# Side-chain replacements in an antibody Fv against a Thermococci DUF2188 protein

This site on the DUF2188 domain-containing protein from Thermococci posed a mixed chemical problem. Its strands and an adjoining loop carried aromatic rings among lysines, arginines and glutamates, so a binder had to cover nonpolar surface while leaving the charges paired or wet. All structures and binding outcomes here came from computer models, with nothing measured.

Target: MFMAEFKLRFGDRKWYVRRIIEAESLEEAEEKARRYAELMNKGEVTWELSYVIESKRPLIVGDDELKKLA

Starting Fv: VH: QVQLVQSGAEVKKPGASVKVSCKAFGYTFTKDLIHWVRQAPGQGLEWVGWIVPSSGKTNYAQKFQGRVTMTRDTSISTAYMELSRLRSDDTAVYYCAREDVELMAFDIWGQGTMVTVSS VL: DIQMTQSPSSVSASVGDRVTIACRASESDIFILNWYQQRPGKAPQLLIYAASTLHSGVPSRFSGSGSGTDFTLTINSLQPEDFATYYCQQKNWSPYTFGGGTKLEIK

Predicted structure:
């Protein structure tokens, strides 16, 4: 299990989002995260992959709050 | 016991480079981020950048872009920060800090490394 | 860049006092706000994360509150070991900027 952090932008609003990725390696997780950002960039919100790391148990404080704004 | 131990103080001339090390103990080095933060004498804290130890990916504050290089050696659980083309206003204590990715905060700090840049 | 403004820059107080330190962000919607304590000659230590959650081992006399752009650290019943400099930090967007610090001094 891996966690990816993405940097999001909409106009002047900036935040981040974290997603859990099922993968067998860091390389596979990074590839999945890049494709996810590419797919999400087709909307009004800009998505940029920040980093991927092996998951412990991510705290998604910012994600919960940002979902209300998006 | 979780701790970060940094290399000793450095005295440098303007134009030189410095490389500070940060060795991790007591946790899995590749499961959290390492940040670098500096503090000029009598001043506040300034974020320099981060490295992801597992991938080697880095992110630098814009003012250091082109002068800072962060690396790591996972075989010895050690992170490095190199700052080039030093000038007198780079005189500071340089800290490494672990970001616990679950807390999204810097929960473990190294003891700091004083870098003095003087003619 | 998100600027973090702390006030006051210094405060003089006595043991047993209640102290409130303010931190204001230049942009709204700060979701990741941390507080650090730095004793003289020492590295900073994490005090509060996620605006209001006490880090493990931090005494309950410390509390954090706020949202959006305005955040507060409160110390109830000051102890001698609390005389230090306090920094807020946003980790919402790089560069992850710190406030200018608030030096808490014994009266």
């Amino acid at each position: 299990m891996f966690m990816a952090e993405f940097k999001l932008r909409f106009g002047d609003r900036k935040w981040y989002v974290r997603r859990i990725i099922e993968a067998e390696s860091l390389e596979e997780a990074e590839e999945k995260a890049r494709r996810y950002a590419e797919l999400m960039n087709k909307g009004e919100v800009t998505w940029e992959l920040s980093y991927v790391i092996e998951s412990k148990r991510p705290l998604i404080v910012g994600d919960d709050e940002l979902k209300k704004l998006a | 016991q979780v701790q970060l131990v940094q290399s000793g103080a450095e005295v440098k001339k303007p134009g030189a480079s410095v490389k500070v090390s940060c060795k991790a103990f007591g946790y899995t080095f590749t499961k959290d981020l390492i940040h670098w933060v500096r503090q000029a004498p009598g001043q506040g804290l300034e974020w320099v950048g981060w490295i992801v130890p597992s991938s080697g990916k880095t992110n630098y504050a814009q003012k250091f872009q082109g002068r800072v290089t962060m690396t790591r050696d996972t075989s010895i659980s050690t992170a490095y920060m190199e700052l080039s083309r030093l000038r007198s206003d780079d005189t500071a204590v340089y800290y490494c800090a672990r970001e616990d990715v679950e807390l999204m905060a810097f929960d473990i700090w190294g003891q700091g490394t004083m870098v003095t840049v003087s003619s | 860049d998100i600027q973090m403004t702390q006030s006051p820059s210094s405060v003089s107080a006595s043991v047993g006092d209640r102290v409130t330190i303010a931190c204001r962000a230049s942009e709204s919607d700060i979701f990741i706000l941390n507080w650090y304590q730095q004793r003289p000659g020492k590295a900073p230590q994490l005090l509060i994360y996620a605006a209001s959650t006490l880090h493990s081992g931090v005494p309950s006399r410390f509390s954090g509150s706020g949202s959006g752009t305005d955040f507060t650290l409160t110390i109830n019943s000051l102890q001698p070991e609390d005389f230090a400099t306090y920094y807020c930090q946003q980790k919402n967007w790089s560069p992850y900027t710190f406030g200018g610090g608030t030096k808490l001094e014994i009266k």

Numbering runs sequentially along each chain rather than by an antibody scheme. Binder residues are marked VH or VL, and unmarked residues belong to the target.

## VH S54G

Against the starting design, VH S54G was predicted to make a better binder. In CDR-H2, the serine had grazed Leu26 and Ile53, while glycine only brushed Leu26. VH Lys31 also lost its salt bridge to Glu54, so the contacts did not explain the gain. Glycine may have let the loop turn more comfortably. This variant became the current lead.

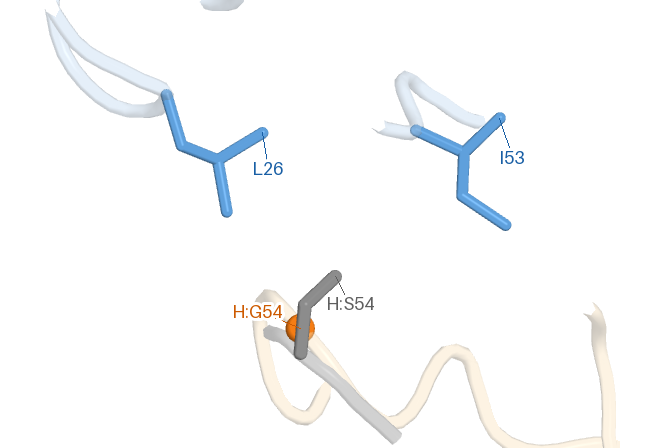
VH S54G, with the old side chain in gray, the new residue in orange, and target Leu26 and Ile53 in blue. Here and below, any dashes link polar atoms that lie close in one sampled model; the discussion ignores those that don't recur across predictions.

## VH L33I + VL N92S

With VH L33I + VL N92S, predicted binding went down sharply. VH Leu33 in CDR-H1 had rested against Tyr51, and VL Asn92 in CDR-L3 had just reached Lys14. The variant could not be placed reliably on the target. Isoleucine's branch near the backbone may have fitted the ring poorly, although neither replacement was tested alone.

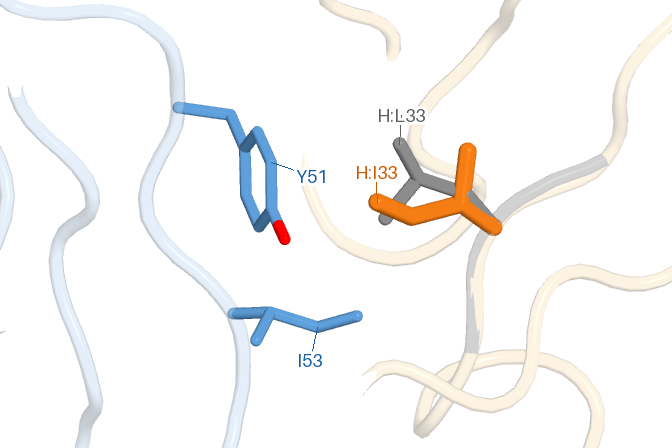
VH L33I near Tyr51 and Ile53, with the variant laid onto the earlier design's pose.

## VH D32P

Where VH D32P was made, modelled affinity fell steeply. The CDR-H1 aspartate had formed a salt bridge with Lys56, and with proline no convincing complex emerged. Proline both removes the charge and restricts the backbone, and either could have been responsible.

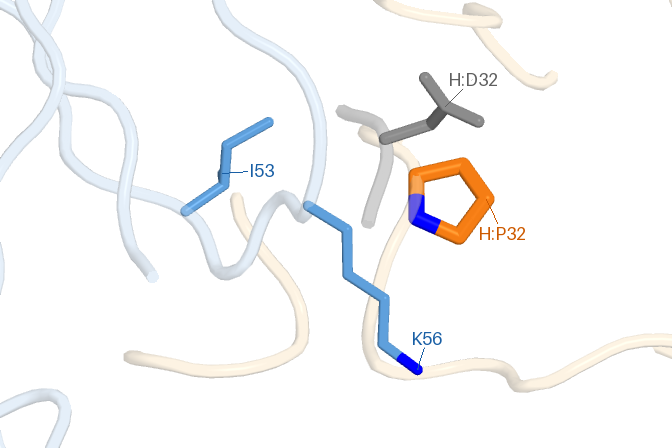
VH D32P with Ile53 and Lys56.

## VH S55M + VH K57F

Compared with the current lead, VH S55M + VH K57F was predicted to give a far poorer binder. In CDR-H2, the serine had lightly touched Leu26 and Glu30, and the lysine had hydrogen-bonded to the Ser50 backbone. The new binding mode was uncertain. Phenylalanine's side chain cannot donate that bond, and methionine may have crowded the target helix.

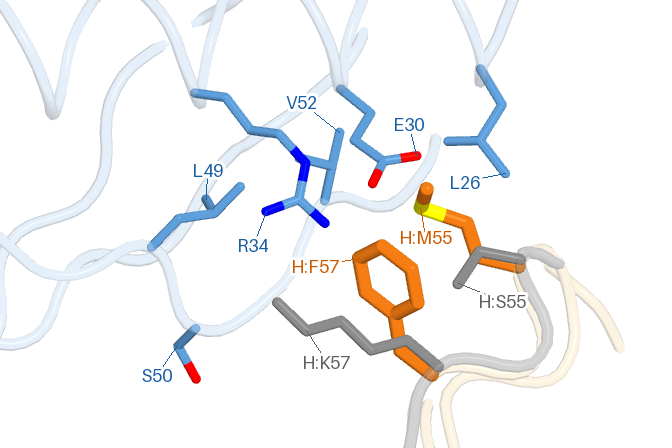
VH S55M + VH K57F with Leu26, Glu30, Leu49 and Ser50.

## VH L33T

Computed binding went down with VH L33T. Leucine had lain against Tyr51, whereas threonine met Phe10 and Glu44 in a different docking arrangement. The smaller, more polar side chain probably supported the original Tyr51 contact less well.

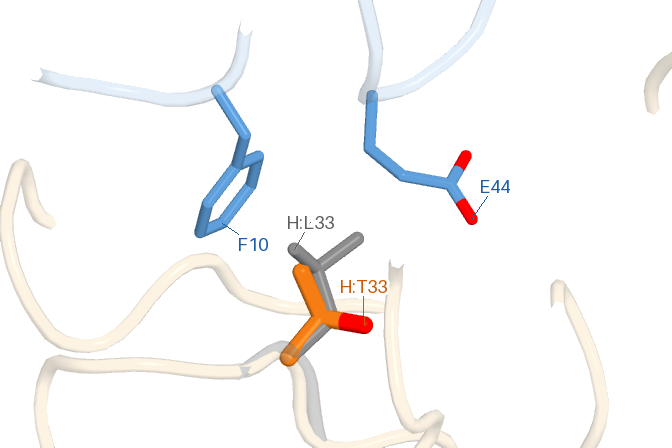
VH L33T near Phe10 and Glu44, with the old binder laid onto the new pose.

## VH V101Y + VL F31V

With VH V101Y + VL F31V, expected affinity dropped. The CDR-H3 tyrosine kept valine's backbone hydrogen bond to Arg18, added packing against Met3 and Lys56, and hydrogen-bonded to Ser55 and the Lys56 backbone. In CDR-L1, however, VL Phe31 had leaned on Trp15, and valine found no lasting partner. The lost packing or the cost of accommodating tyrosine may have outweighed the new contacts.

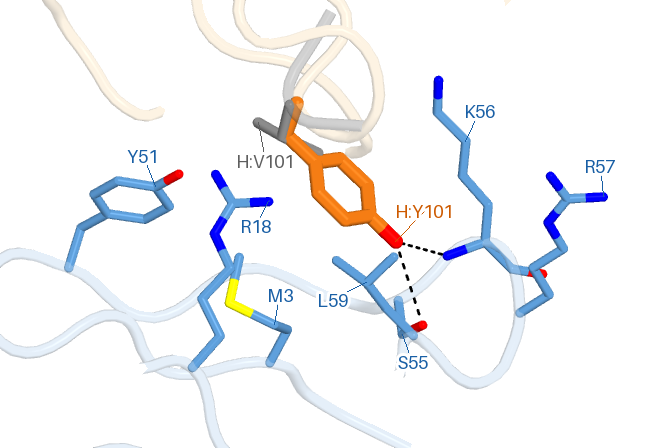
VH V101Y with Met3, Arg18, Ser55 and Lys56.

## VH K31N + VL W93F

VH K31N + VL W93F was predicted to leave the Fv a much poorer binder than the current lead. VH Lys31 in CDR-H1 had lain along Glu54 and Lys56, while VL Trp93 in CDR-L3 had covered Lys7, Leu8 and Lys14. No dependable pose was found afterwards. Both new side chains were smaller and may have fallen short of their partners.

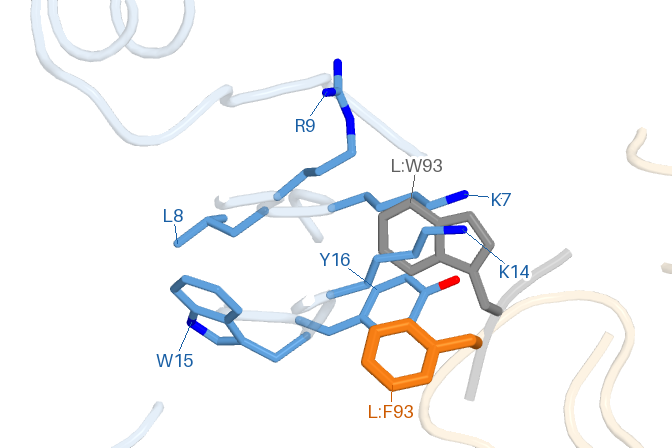
VL W93F with Lys7, Leu8, Arg9 and Lys14.

## VL F31Y + VL S94R

Predicted binding declined with VL F31Y + VL S94R. Tyrosine gave up phenylalanine's packing against Trp15 and only skimmed Lys14. In CDR-L3, arginine formed a salt bridge with Glu48 where serine had made no stable contact. Exposed salt bridges often repay little, and extra positive charge may have been unwelcome near the target's basic strands.

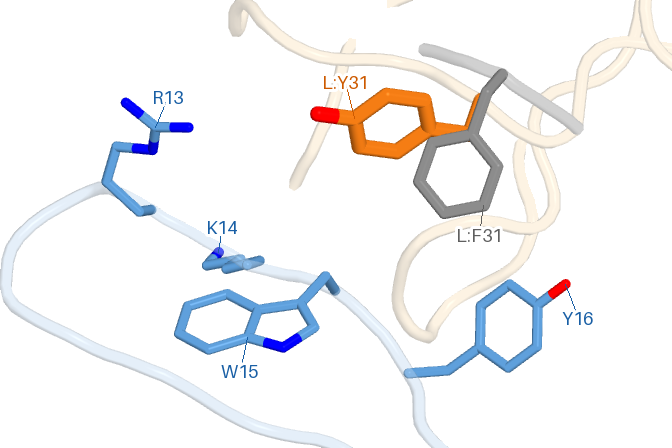
VL F31Y with Arg13, Lys14, Trp15 and Tyr16.

## VH T30N + VH W50L

Once VH T30N + VH W50L was made, modelled affinity plunged. VH Thr30 in CDR-H1 had hydrogen-bonded to Glu54, and VH Trp50 in CDR-H2 had pressed against Tyr51. The variant had no trustworthy placement. Losing the broad indole face was a plausible cause, but its effect could not be separated from that of the threonine replacement.

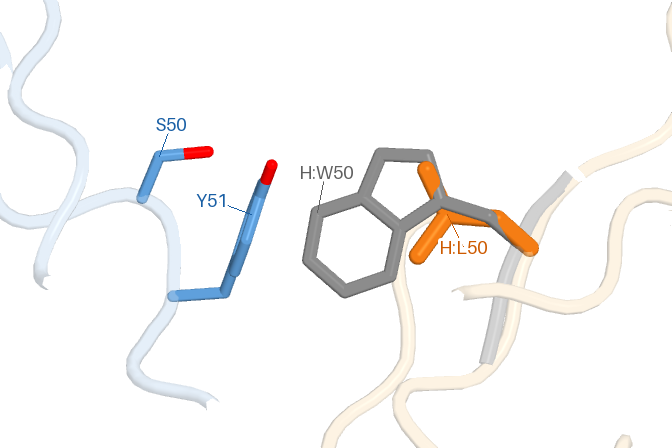
VH W50L near Ser50 and Tyr51, with the variant laid onto the earlier design's pose.

## VH E102W + VL I30S

Against the current lead, which still carried only VH S54G, VH E102W + VL I30S was predicted to make a better binder. The CDR-H3 glutamate had packed against Lys56, and tryptophan extended that contact to Arg57 and Leu66. An indole suits such a surface because it can lie along basic side chains while meeting a hydrophobic one.

Neither isoleucine nor serine at VL position 30 in CDR-L1 held a steady contact, so its contribution remained unknown. Elsewhere, VH Asp32 gained packing against Lys56, while VL Lys91 came near Arg18, a possible repulsion. Both replacements were carried forward.

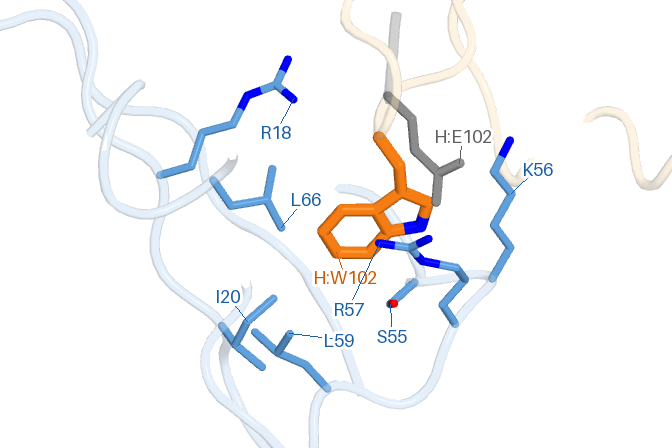
VH E102W with Lys56, Arg57 and Leu66.

## VH K57D + VL W93I

Computed binding went far down with VH K57D + VL W93I. Aspartate lost lysine's hydrogen bond to the Ser50 backbone and put a negative charge close to Glu30. Isoleucine still contacted Lys7, Lys14, Trp15 and Tyr16, as tryptophan had. The charge reversal was the more visible problem, but the smaller side chain could also have covered those same partners less fully.

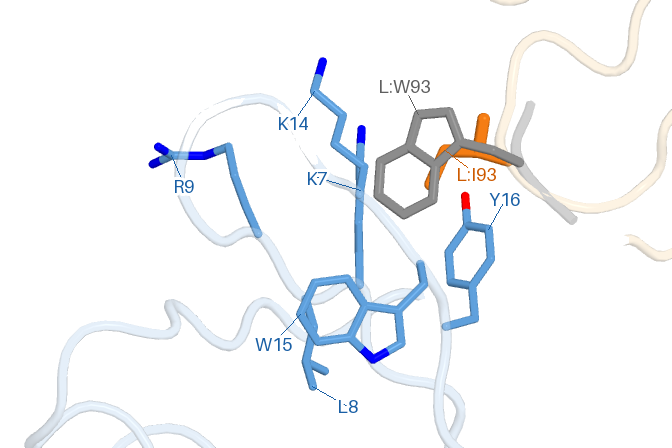
VL W93I with Lys7, Lys14, Trp15 and Tyr16.

## VH W102F

Where VH W102F was made, predicted affinity fell. Phenylalanine kept the contacts with Lys56 and Arg57 but no longer reached Leu66. This single replacement suggested that tryptophan offered something beyond aromatic character, perhaps its longer reach.

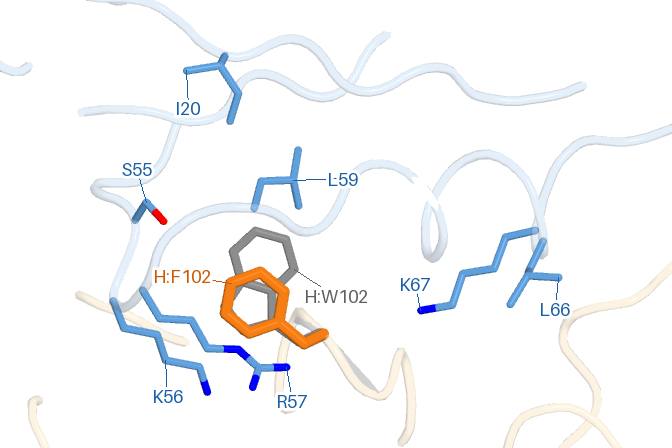
VH W102F with Lys56, Arg57 and Leu66.

## VH W102L + VL F31K

VH W102L + VL F31K was predicted to leave the binder about level with the current lead. Leucine retained Lys56 but lost Arg57 and Leu66. VL Phe31, which in this lead rested on Leu69, became a lysine with no persistent contact.

The contacts did not explain the tie, especially given the decline with VH W102F. The lysine may have compensated indirectly, or leucine may have been easier to accommodate than phenylalanine. Neither replacement was kept.

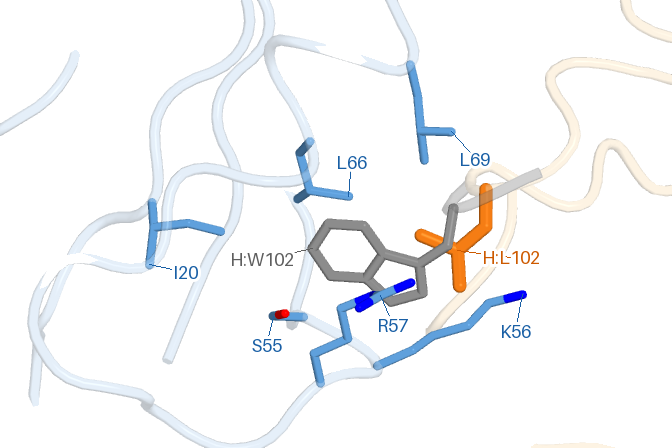
VH W102L with Lys56, Arg57, Leu66 and Leu69.

## VL N92F + VL S94D

With VL N92F + VL S94D, modelled binding went up. In CDR-L3, asparagine had only grazed Tyr16, whereas phenylalanine nestled against Lys14, Trp15 and Tyr16. Aspartate lost serine's backbone hydrogen bond to Tyr16 and just reached Lys7. VH Lys57 also gained a hydrogen bond to the Leu49 backbone, and VL Lys91 no longer sat close to Arg18.

The ring probably suited the aromatic patch, and the acid may have complemented the basic surroundings even without a salt bridge. Both joined the current lead, with their separate contributions unresolved.

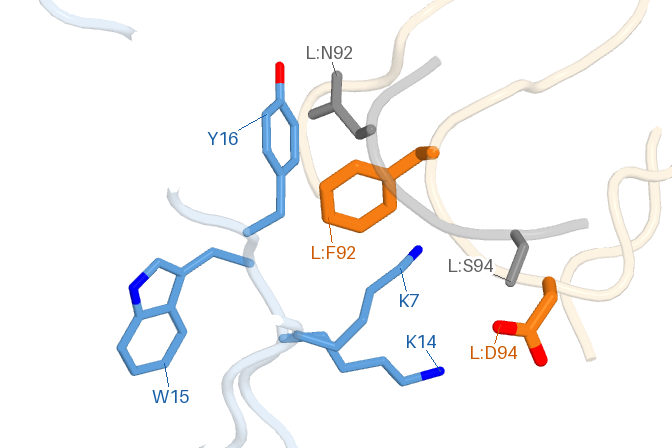
VL N92F + VL S94D with Lys7, Lys14, Trp15 and Tyr16.

## VH S55F

Expected affinity dropped steeply with VH S55F. Serine had sat in light contact with Leu26, Glu30 and Val52, and the phenylalanine variant gave no reliable complex. Together with the earlier variant containing VH S55M, this suggested little room for bulk beside the helix.

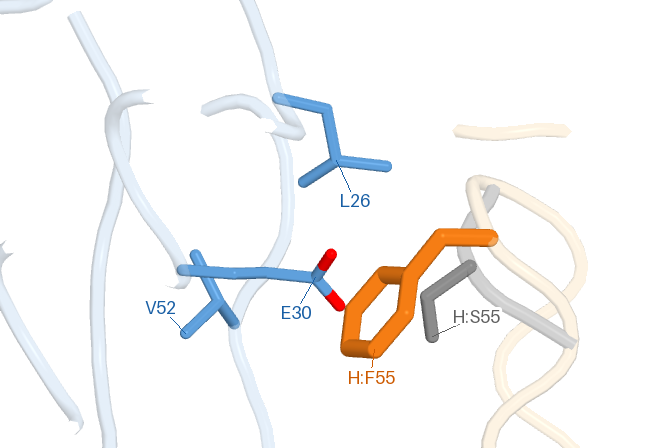
VH S55F near Leu26, Glu30 and Val52, with the variant laid onto the earlier design's pose.

## VH W50F

Relative to the current lead, VH W50F was predicted to make a far poorer binder. Phenylalanine still met Tyr51, and VH Val101 gained contact with Met3. However, VH Lys57 lost its hydrogen bonds to the Leu49 and Ser50 backbone, and VL Trp93 lost Arg9. The larger ring may have helped position the surrounding interface, which would also fit the variant containing VH W50L.

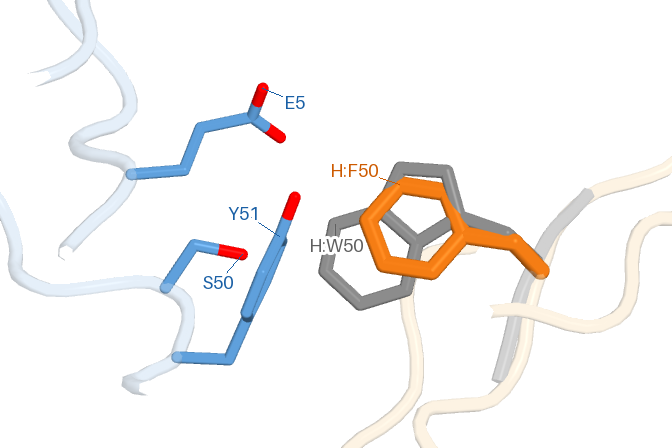
VH W50F near Glu5, Ser50 and Tyr51, with the old binder laid onto the new pose.

## The final design and what the predictions favored

The best design combined VH S54G + VH E102W + VL I30S + VL N92F + VL S94D. It was predicted to bind far better than the starting Fv, and its interface was modelled with confidence.

Final Fv: VH: QVQLVQSGAEVKKPGASVKVSCKAFGYTFTKDLIHWVRQAPGQGLEWVGWIVPGSGKTNYAQKFQGRVTMTRDTSISTAYMELSRLRSDDTAVYYCAREDVWLMAFDIWGQGTMVTVSS VL: DIQMTQSPSSVSASVGDRVTIACRASESDSFILNWYQQRPGKAPQLLIYAASTLHSGVPSRFSGSGSGTDFTLTINSLQPEDFATYYCQQKFWDPYTFGGGTKLEIK

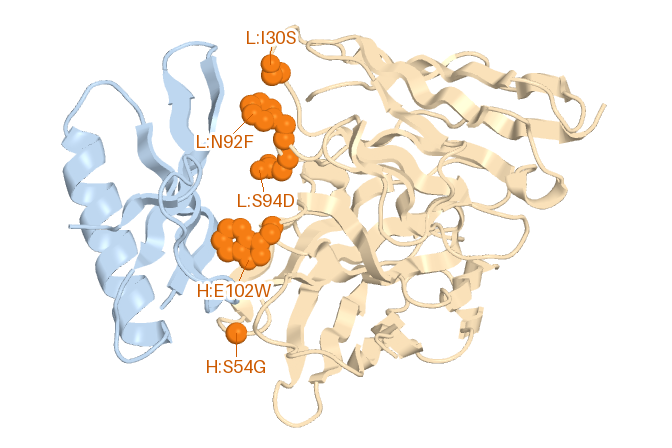
The final complex, with the target in pale blue, the binder in pale orange and side chains that differ from the start as orange spheres.

The predictions favored broad nonpolar side chains over three patches of the target. VH Leu33 and VH Trp50 held Tyr51, and VH Trp102 spanned Lys56, Arg57 and Leu66. VL Phe92 and VL Trp93 together covered Lys7, Arg9, Lys14, Trp15 and Tyr16, with VH Met104 and VL Ile32 also against Tyr16.

Around that packing, the favored design placed acids opposite target lysines: VH Asp32 and VH Asp100 at Lys56, and VL Glu27 at Lys14. It also kept a long hydrogen-bond donor at VH position 57 for the Leu49 and Ser50 backbone, and small residues at VH positions 54 and 55 beside the helix.

Single replacements argued against proline at VH position 32, threonine at VH position 33, a bulky ring at VH position 55, and trimming VH Trp50 or VH Trp102 to phenylalanine. Paired replacements gave less direct warnings against an acid near Glu30 and against shrinking VL Trp93.